# Minibinder design against an Aneurinibacillus spore coat protein

A histidine stands among leucines, methionines and glutamates on the helical face of the target, a spore coat protein from Aneurinibacillus. Its ring offers both hydrogen bonds and a flat packing surface to the 67-residue minibinder studied here.

Target sequence: MPVTDKQIAEELLAHEKMMVMAYAQTITETSCPELSQGFQQLLNHSIQNVAEVAQVMTASGWTAPRYALPDEIGQVATQASQANRNLQQVVTAWQAAEASSAHTEAKQQAGQ

Starting binder: MSLREIMVREFREVSEVISGLSSASDERKRAVEEAEEAFSAADSDSEALEILTEVELSFVSYFRASR

Predicted complex (target, then binder):
């Protein structure tokens, strides 16, 4: 079934957002500096790609339901602020429990 | 820039990171090359995105599985 360019943009945006979170989590879980640096490069690229996909959608007249706002930068910044707050909590707990490495189990759970 | 161009750039960036790791095995480099061929041959942007996603998640999953 053919998928519209707008649908692809929505999927790519969701993909980039997912990878931002996955790379950030992986960085906090790795003890290898080379892997951490590689994931940090990919994290930075995915953050930039979120903004670029959102800009393509705006320039094309496609307004994704969740990122279709003219303030897509603001929404990305809001999510980045939420991720930063989560990272601050993780860093604090990580420093206290780093030796256990139990955090990587998502603590709670692999969610389902 | 188009959506496909963004995906192509992202695939290249991921491939460069994976292949540039000093611990990258020949097997992993070969797997990335095979995925690049499939990505380049993709008939649709949806298929290209699926291949890109699989490569990135496989890379992340490999690290998480070895923790």

All structures and outcomes here are computed: a prediction, not an experiment, decides how each design fares.

That histidine is target H15. In the starting model, the binder's first helix runs from target I8 and V56 past N49 and H45 to L42, and the following loop meets target E34. Its third helix crosses target H15, M19, Y23 and F39. Each trial mutates the current lead, initially the starting binder, and is compared with it. Mutations always refer to the binder.

## Trial 1: M7F/R67S

M7F/R67S lowers predicted affinity. In the first helix, binder F7 rests against target L12 just as the methionine does, and neither arginine nor serine at the binder's C-terminus keeps a stable hold on the target. A rigid ring may fit less well than a flexible methionine, but the contacts do not explain the loss. The starting binder remains the current lead.

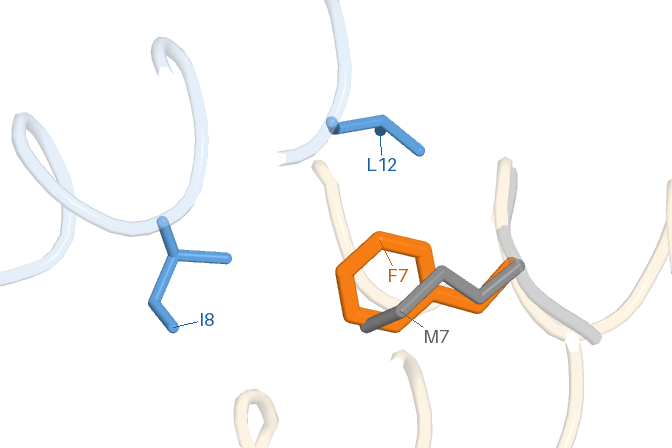
M7F near target I8 and L12, with the old side chain in gray, the new one in orange and target residues in blue. Throughout, dashed lines are the polar contacts of just the one model drawn; the description keeps to bonds found in a majority of the models.

## Trial 2: L3A/R9H

With L3A/R9H, predicted affinity is much lower. Binder L3 fills a hydrophobic patch formed by target I8, A9, V56 and W62, whereas alanine only grazes I8 and L12. Binder R9 gives up a hydrogen bond to target N49 and a salt bridge to E52, and the shorter histidine leans on target H45 instead. Either loss could weaken this end of the first helix, and the pair is dropped.

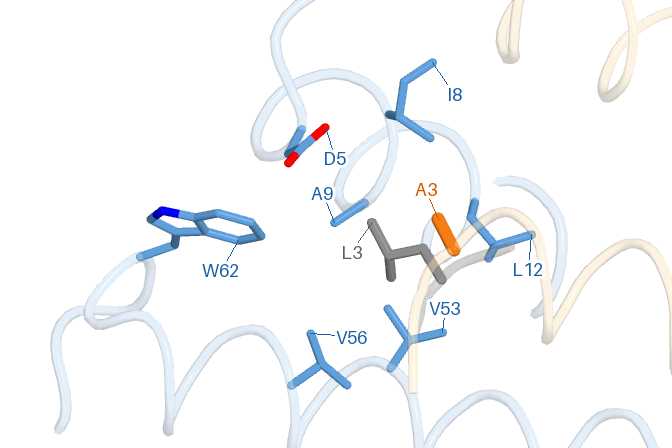
L3A with the surrounding target residues, including I8, A9, V56 and W62.

## Trial 3: I6K/D45I

Predicted affinity falls sharply for I6K/D45I. The model cannot place this binder reliably, so there are no new contacts to interpret. In the current lead, binder I6 lies against target N49, E52 and V53, while binder D45, in the third helix, touches target I8 near the like-charged D5. Putting a charge into the packed position 6 is a plausible cause, though D45I cannot be cleared. Neither is kept.

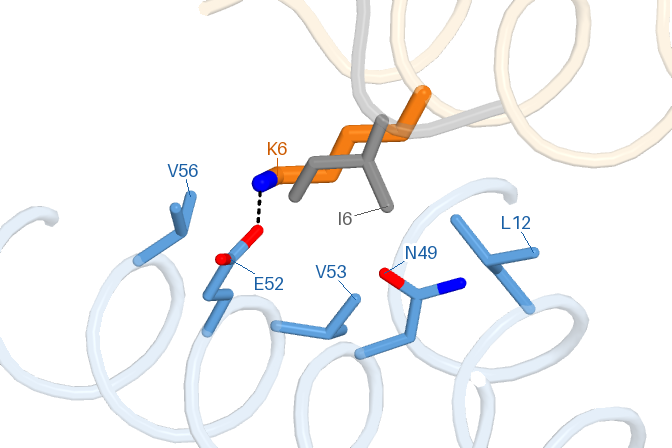
I6K shown with target L12, N49, E52, V53 and V56.

## Trial 4: V17F/T53K

V17F/T53K has higher predicted affinity. Binder V17, late in the first helix, reaches target G38 and L42, and phenylalanine extends that contact to L35 and F39. Glycine has no side chain, so G38 probably leaves a hollow that a large ring can fill.

In the third helix, binder K53 still lies along target H15 but lacks the threonine's hydrogen bond to it. Binder E10 also loses its bond to H15. The ring is an attractive explanation for the gain, but the mutations are not tested apart. Both enter the current lead.

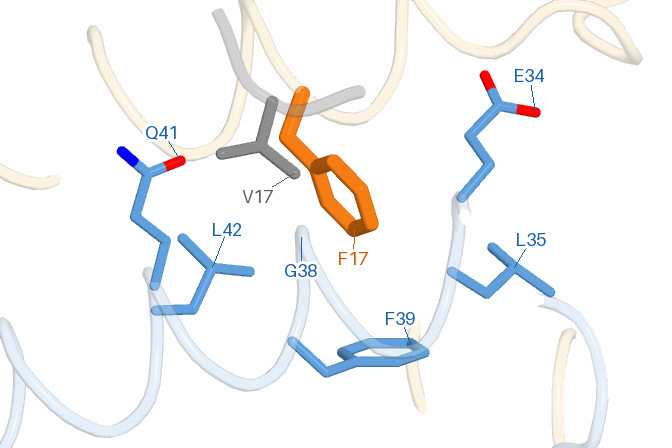
V17F beside target L35, G38, F39 and L42.

## Trial 5: R4K/V60H

For R4K/V60H, predicted affinity is lower. Binder position 4 has no lasting target contact with either side chain. In the third helix, binder V60 sits against target Y23. Histidine keeps that contact, touches target A22, and hydrogen bonds to the A22 backbone and to T26. Meanwhile, binder F17 slips off target L35. The new bonds may not repay the cost of taking a polar ring out of water, and the current lead stays as it is.

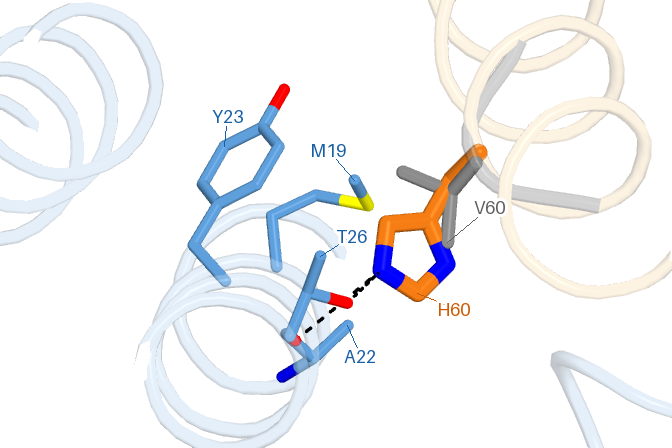
V60H near target A22, Y23 and T26, with the old binder laid onto the new pose.

## Trial 6: S23Q/V60H

S23Q/V60H also comes out lower in predicted affinity. Binder loop position 23 stays clear of the target before and after. Binder H60 again bonds to target T26 and the A22 backbone. Binder K53 gains a salt bridge to target E11, but binder E56 loses its packing against target M19. A second loss with a different partner mutation points toward H60, and neither change is retained.

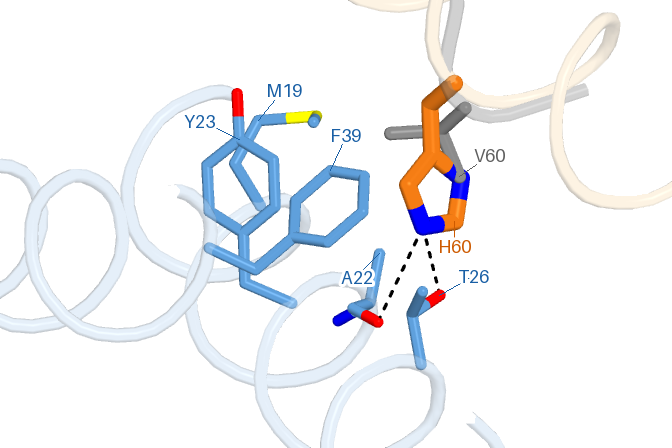
V60H among target M19, A22, Y23, T26 and F39.

## Trial 7: E13M/F17M

Predicted affinity drops with E13M/F17M. Binder E13, midway along the first helix, touches target L42 and H45 and hydrogen bonds to the latter. Methionine keeps only the packing against H45. At binder position 17, methionine still covers target G38, F39 and L42 but no longer reaches L35. The lost bond and the reduced hydrophobic coverage could each contribute, and the current lead is unchanged.

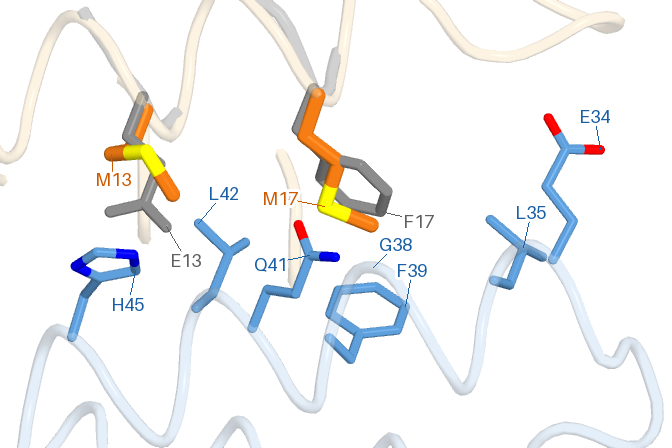
F17M and E13M with target L35, G38, F39, L42 and H45.

## Trial 8: E13N/S25T

E13N/S25T raises predicted affinity. Binder N13 preserves both the hydrogen bond and the packing with target H45, though it no longer touches L42. Loop position 25 makes no persistent target contact as serine or threonine. Elsewhere, binder L57 settles against target H15, and binder E56 moves near the like-charged target E16.

A short, neutral amide may serve H45 without bringing a charge to the edge of a hydrophobic patch, although an indirect effect of T25 is possible. Both mutations are carried into the current lead.

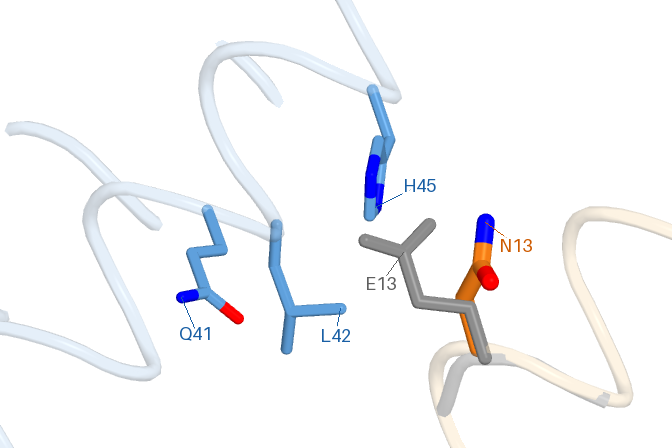
E13N next to target Q41, L42 and H45.

## Trial 9: M1P/V60H

The M1P/V60H variant has lower predicted affinity. At the binder's N-terminus, methionine only brushes target E52 and V56, while proline sits against E52. Binder H60 forms its familiar bonds to target A22 and T26, but binder F63 leaves target T30 and binder R64 loses its hydrogen bond to target Q25. Histidine may be crowding its neighbours. It is never tested alone, but its recurrence makes it the likelier cause. The variant is set aside.

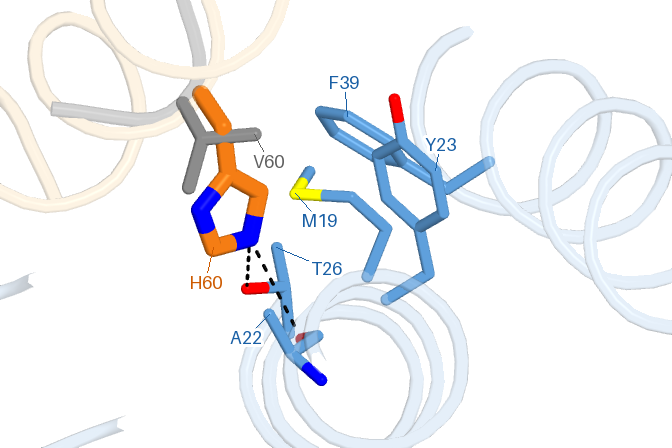
V60H with target A22, Y23, T26 and F39, the old binder superimposed on the new pose.

## Trial 10: G20Y/R67H

G20Y/R67H gives lower predicted affinity. Binder G20, at the end of the first helix, lightly touches target E34. Tyrosine finds no stable contact there, and the adjacent binder L21 and S22 lose their hold on E34, perhaps because the bulky residue displaces the loop.

In the current lead, binder R67 forms a salt bridge with target E29. Histidine, shorter and mostly uncharged, loses it and merely skims target L35. Neither mutation goes forward.

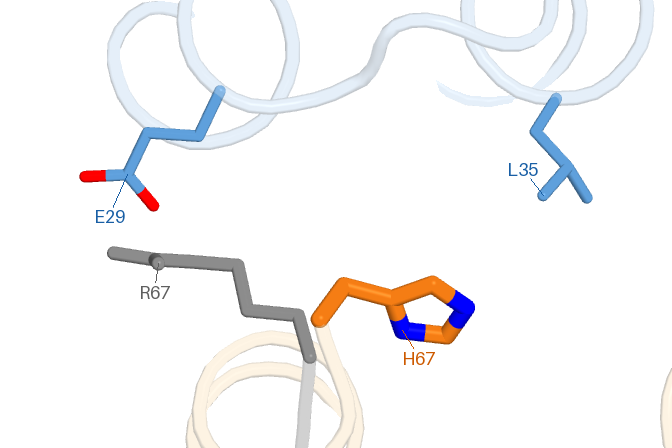
R67H shown with target E29 and L35.

## Trial 11: I6V/L49F

Predicted affinity is far lower for I6V/L49F. The smaller binder V6 keeps target N49 and V53 but loses E52. In the third helix, binder F49 retains the leucine's contacts with target E11 and L12 and adds H15. However, binder D45 leaves target I8, and binder E56 loses its hydrogen bond to target Y23. The ring may shift the third helix while valine underfills its own site. The current lead stands.

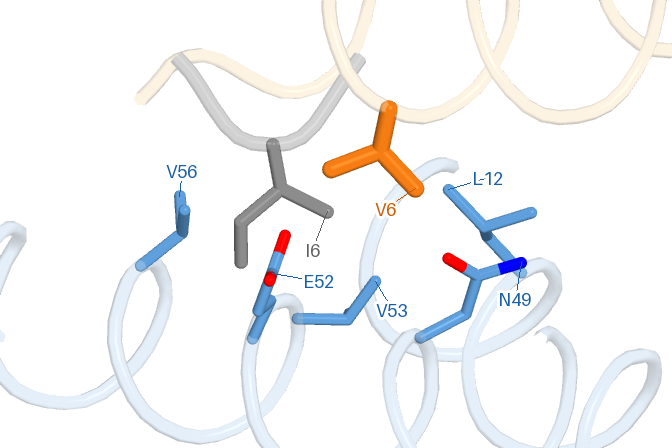
I6V near target N49, E52 and V53.

## Trial 12: S22Y/L49P

S22Y/L49P brings a large fall in predicted affinity. Binder S22 hydrogen bonds to target E34, partly through backbone, whereas tyrosine stays away from the target, and binder L21 loses E34 too. Binder P49 touches target I8 in place of E11 and L12. Proline lacks the amide hydrogen needed for helical bonding and may distort the third helix, where the bond from binder E56 to target Y23 again disappears. Both mutations are discarded.

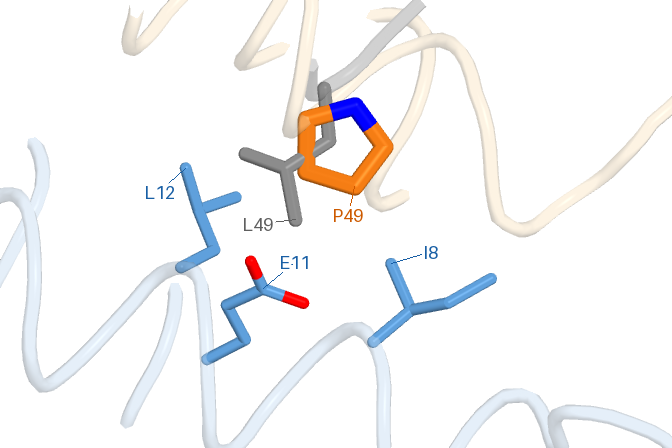
L49P beside target I8, E11 and L12.

## Trial 13: L21A/L52F

With L21A/L52F, predicted affinity is much lower. Binder L21 covers target E34 and L35 from the loop, while alanine retains only a faint touch on E34. In the third helix, binder L52 just reaches target L12 and E16, and phenylalanine presses against both as well as H15.

Further along that helix, binder L57 loses target M19 and binder R64 loses target Q25. Extra bulk may be prying the helix away, or the loop may miss its leucine. The pair is not adopted.

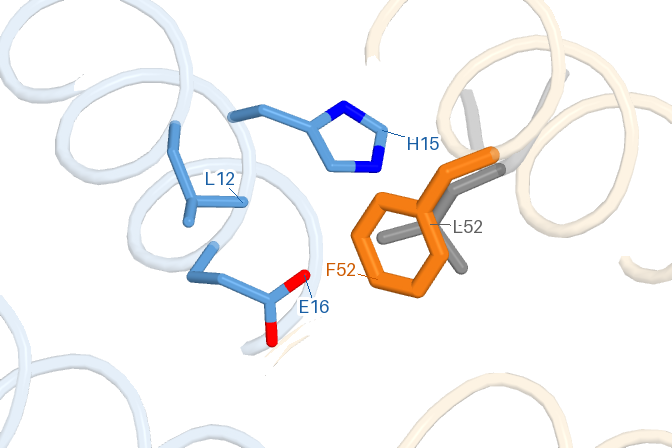
L52F with target L12, H15 and E16.

## Trial 14: F17V/F63M

Predicted affinity goes down with F17V/F63M. Restoring valine at binder position 17 gives up target L35 and F39. Late in the third helix, binder F63 spans target T26, T30, L35 and F39, and methionine keeps only L35 and F39. Binder R64 also loses its bond to target Q25. The result fits a preference for aromatic rings over this patch, without showing which ring matters more. The current lead keeps both phenylalanines.

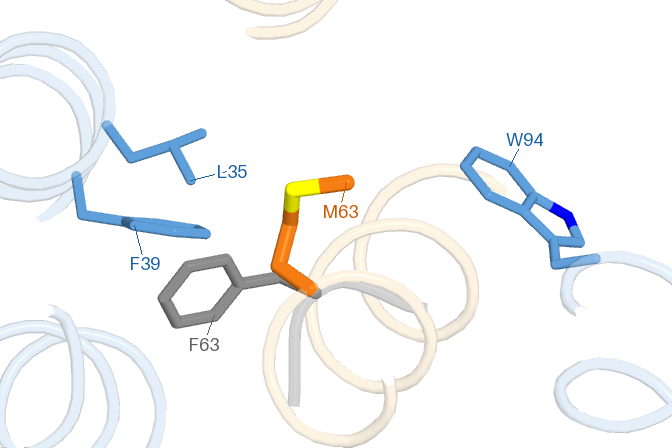
F63M near target L35, F39 and W94, with the old binder laid onto the new pose.

## Trial 15: L21Y/V60T

L21Y/V60T lowers predicted affinity greatly. Binder Y21 touches target E34 and L35 as leucine does, and binder T60 meets target Y23 as valine does. The bond from binder R64 to target Q25 is lost, but the contacts hardly account for so large a drop. Each mutation adds a hydroxyl at a packed position, which may be costly and would agree with the results for polar H60. Neither is kept.

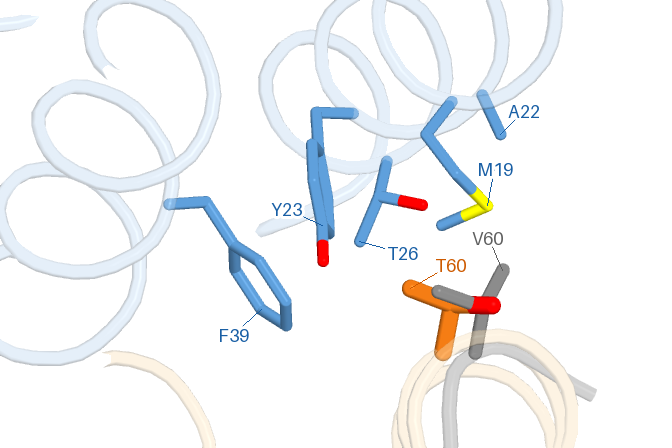
V60T among target M19, A22, Y23, T26 and F39.

## Trial 16: L3A/N13Q

For L3A/N13Q, predicted affinity is lower. Binder A3 gives up target I8, A9 and V56 and only grazes L12. Binder Q13 touches and hydrogen bonds to target H45 as asparagine does, while binder L57 loses target H15. Together with trial 2, this suggests that the vacated patch at position 3 is the main cost, though the longer amide may contribute. The current lead is retained.

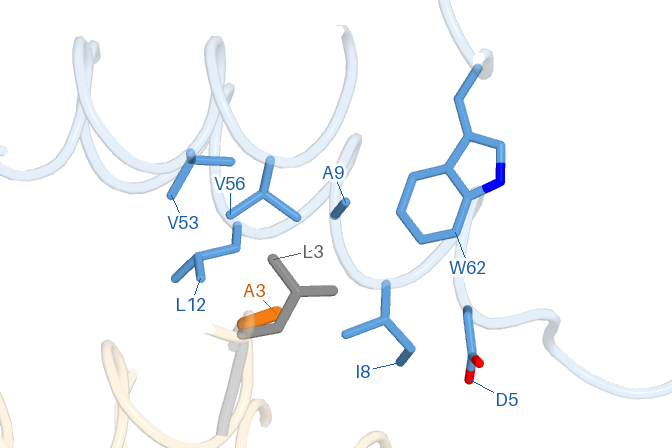
L3A shown with target I8, A9, L12, V56 and W62.

## The final design

The best design is the one from trial 8, which carries E13N/V17F/S25T/T53K. Its predicted affinity is far higher than that of the starting binder, and its interface is modelled with confidence.

Final binder: MSLREIMVREFRNVSEFISGLSSATDERKRAVEEAEEAFSAADSDSEALEILKEVELSFVSYFRASR

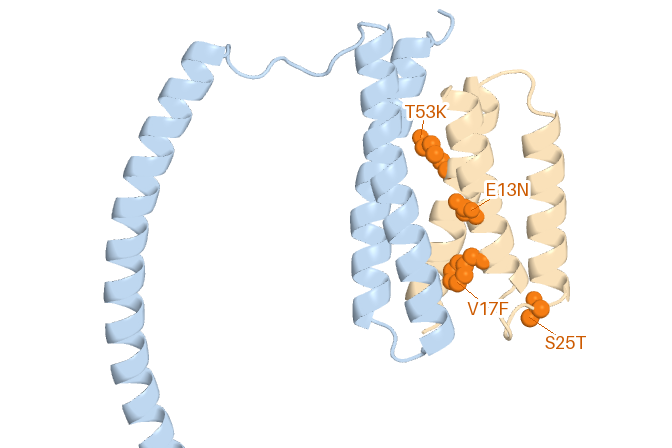
The final complex, with the target in pale blue, the binder in pale orange and the side chains that differ from the start as orange spheres.

## What this target wants

Because mutations come in pairs, preferences at single positions are inferences. The predictions favor aromatic rings at binder positions 17 and 63, covering target L35 and F39, with F17 also lying over G38 and L42. Elsewhere they favor aliphatic side chains: binder L3 and I6 toward target V56 and V53, L21 on L35, L49 on L12, and V60 on Y23.

Polar contacts surround this packing. The favored design pairs binder N13 with target H45, R9 with N49 and E52, S22 with E34, R64 with Q25, and R67 with E29. Target H15 is held by binder K53, E56 and L57, with the lysine also bridging to target E11.

The predictions argue against shrinking binder positions 3, 6, 17 or 21, placing polar groups at 6 or 60, crowding 20, 22, 49 or 52 with rings, and putting proline in the third helix. As H60 illustrates, extra hydrogen bonds need not bring higher predicted affinity, so a new contact should be weighed against what its neighbours lose.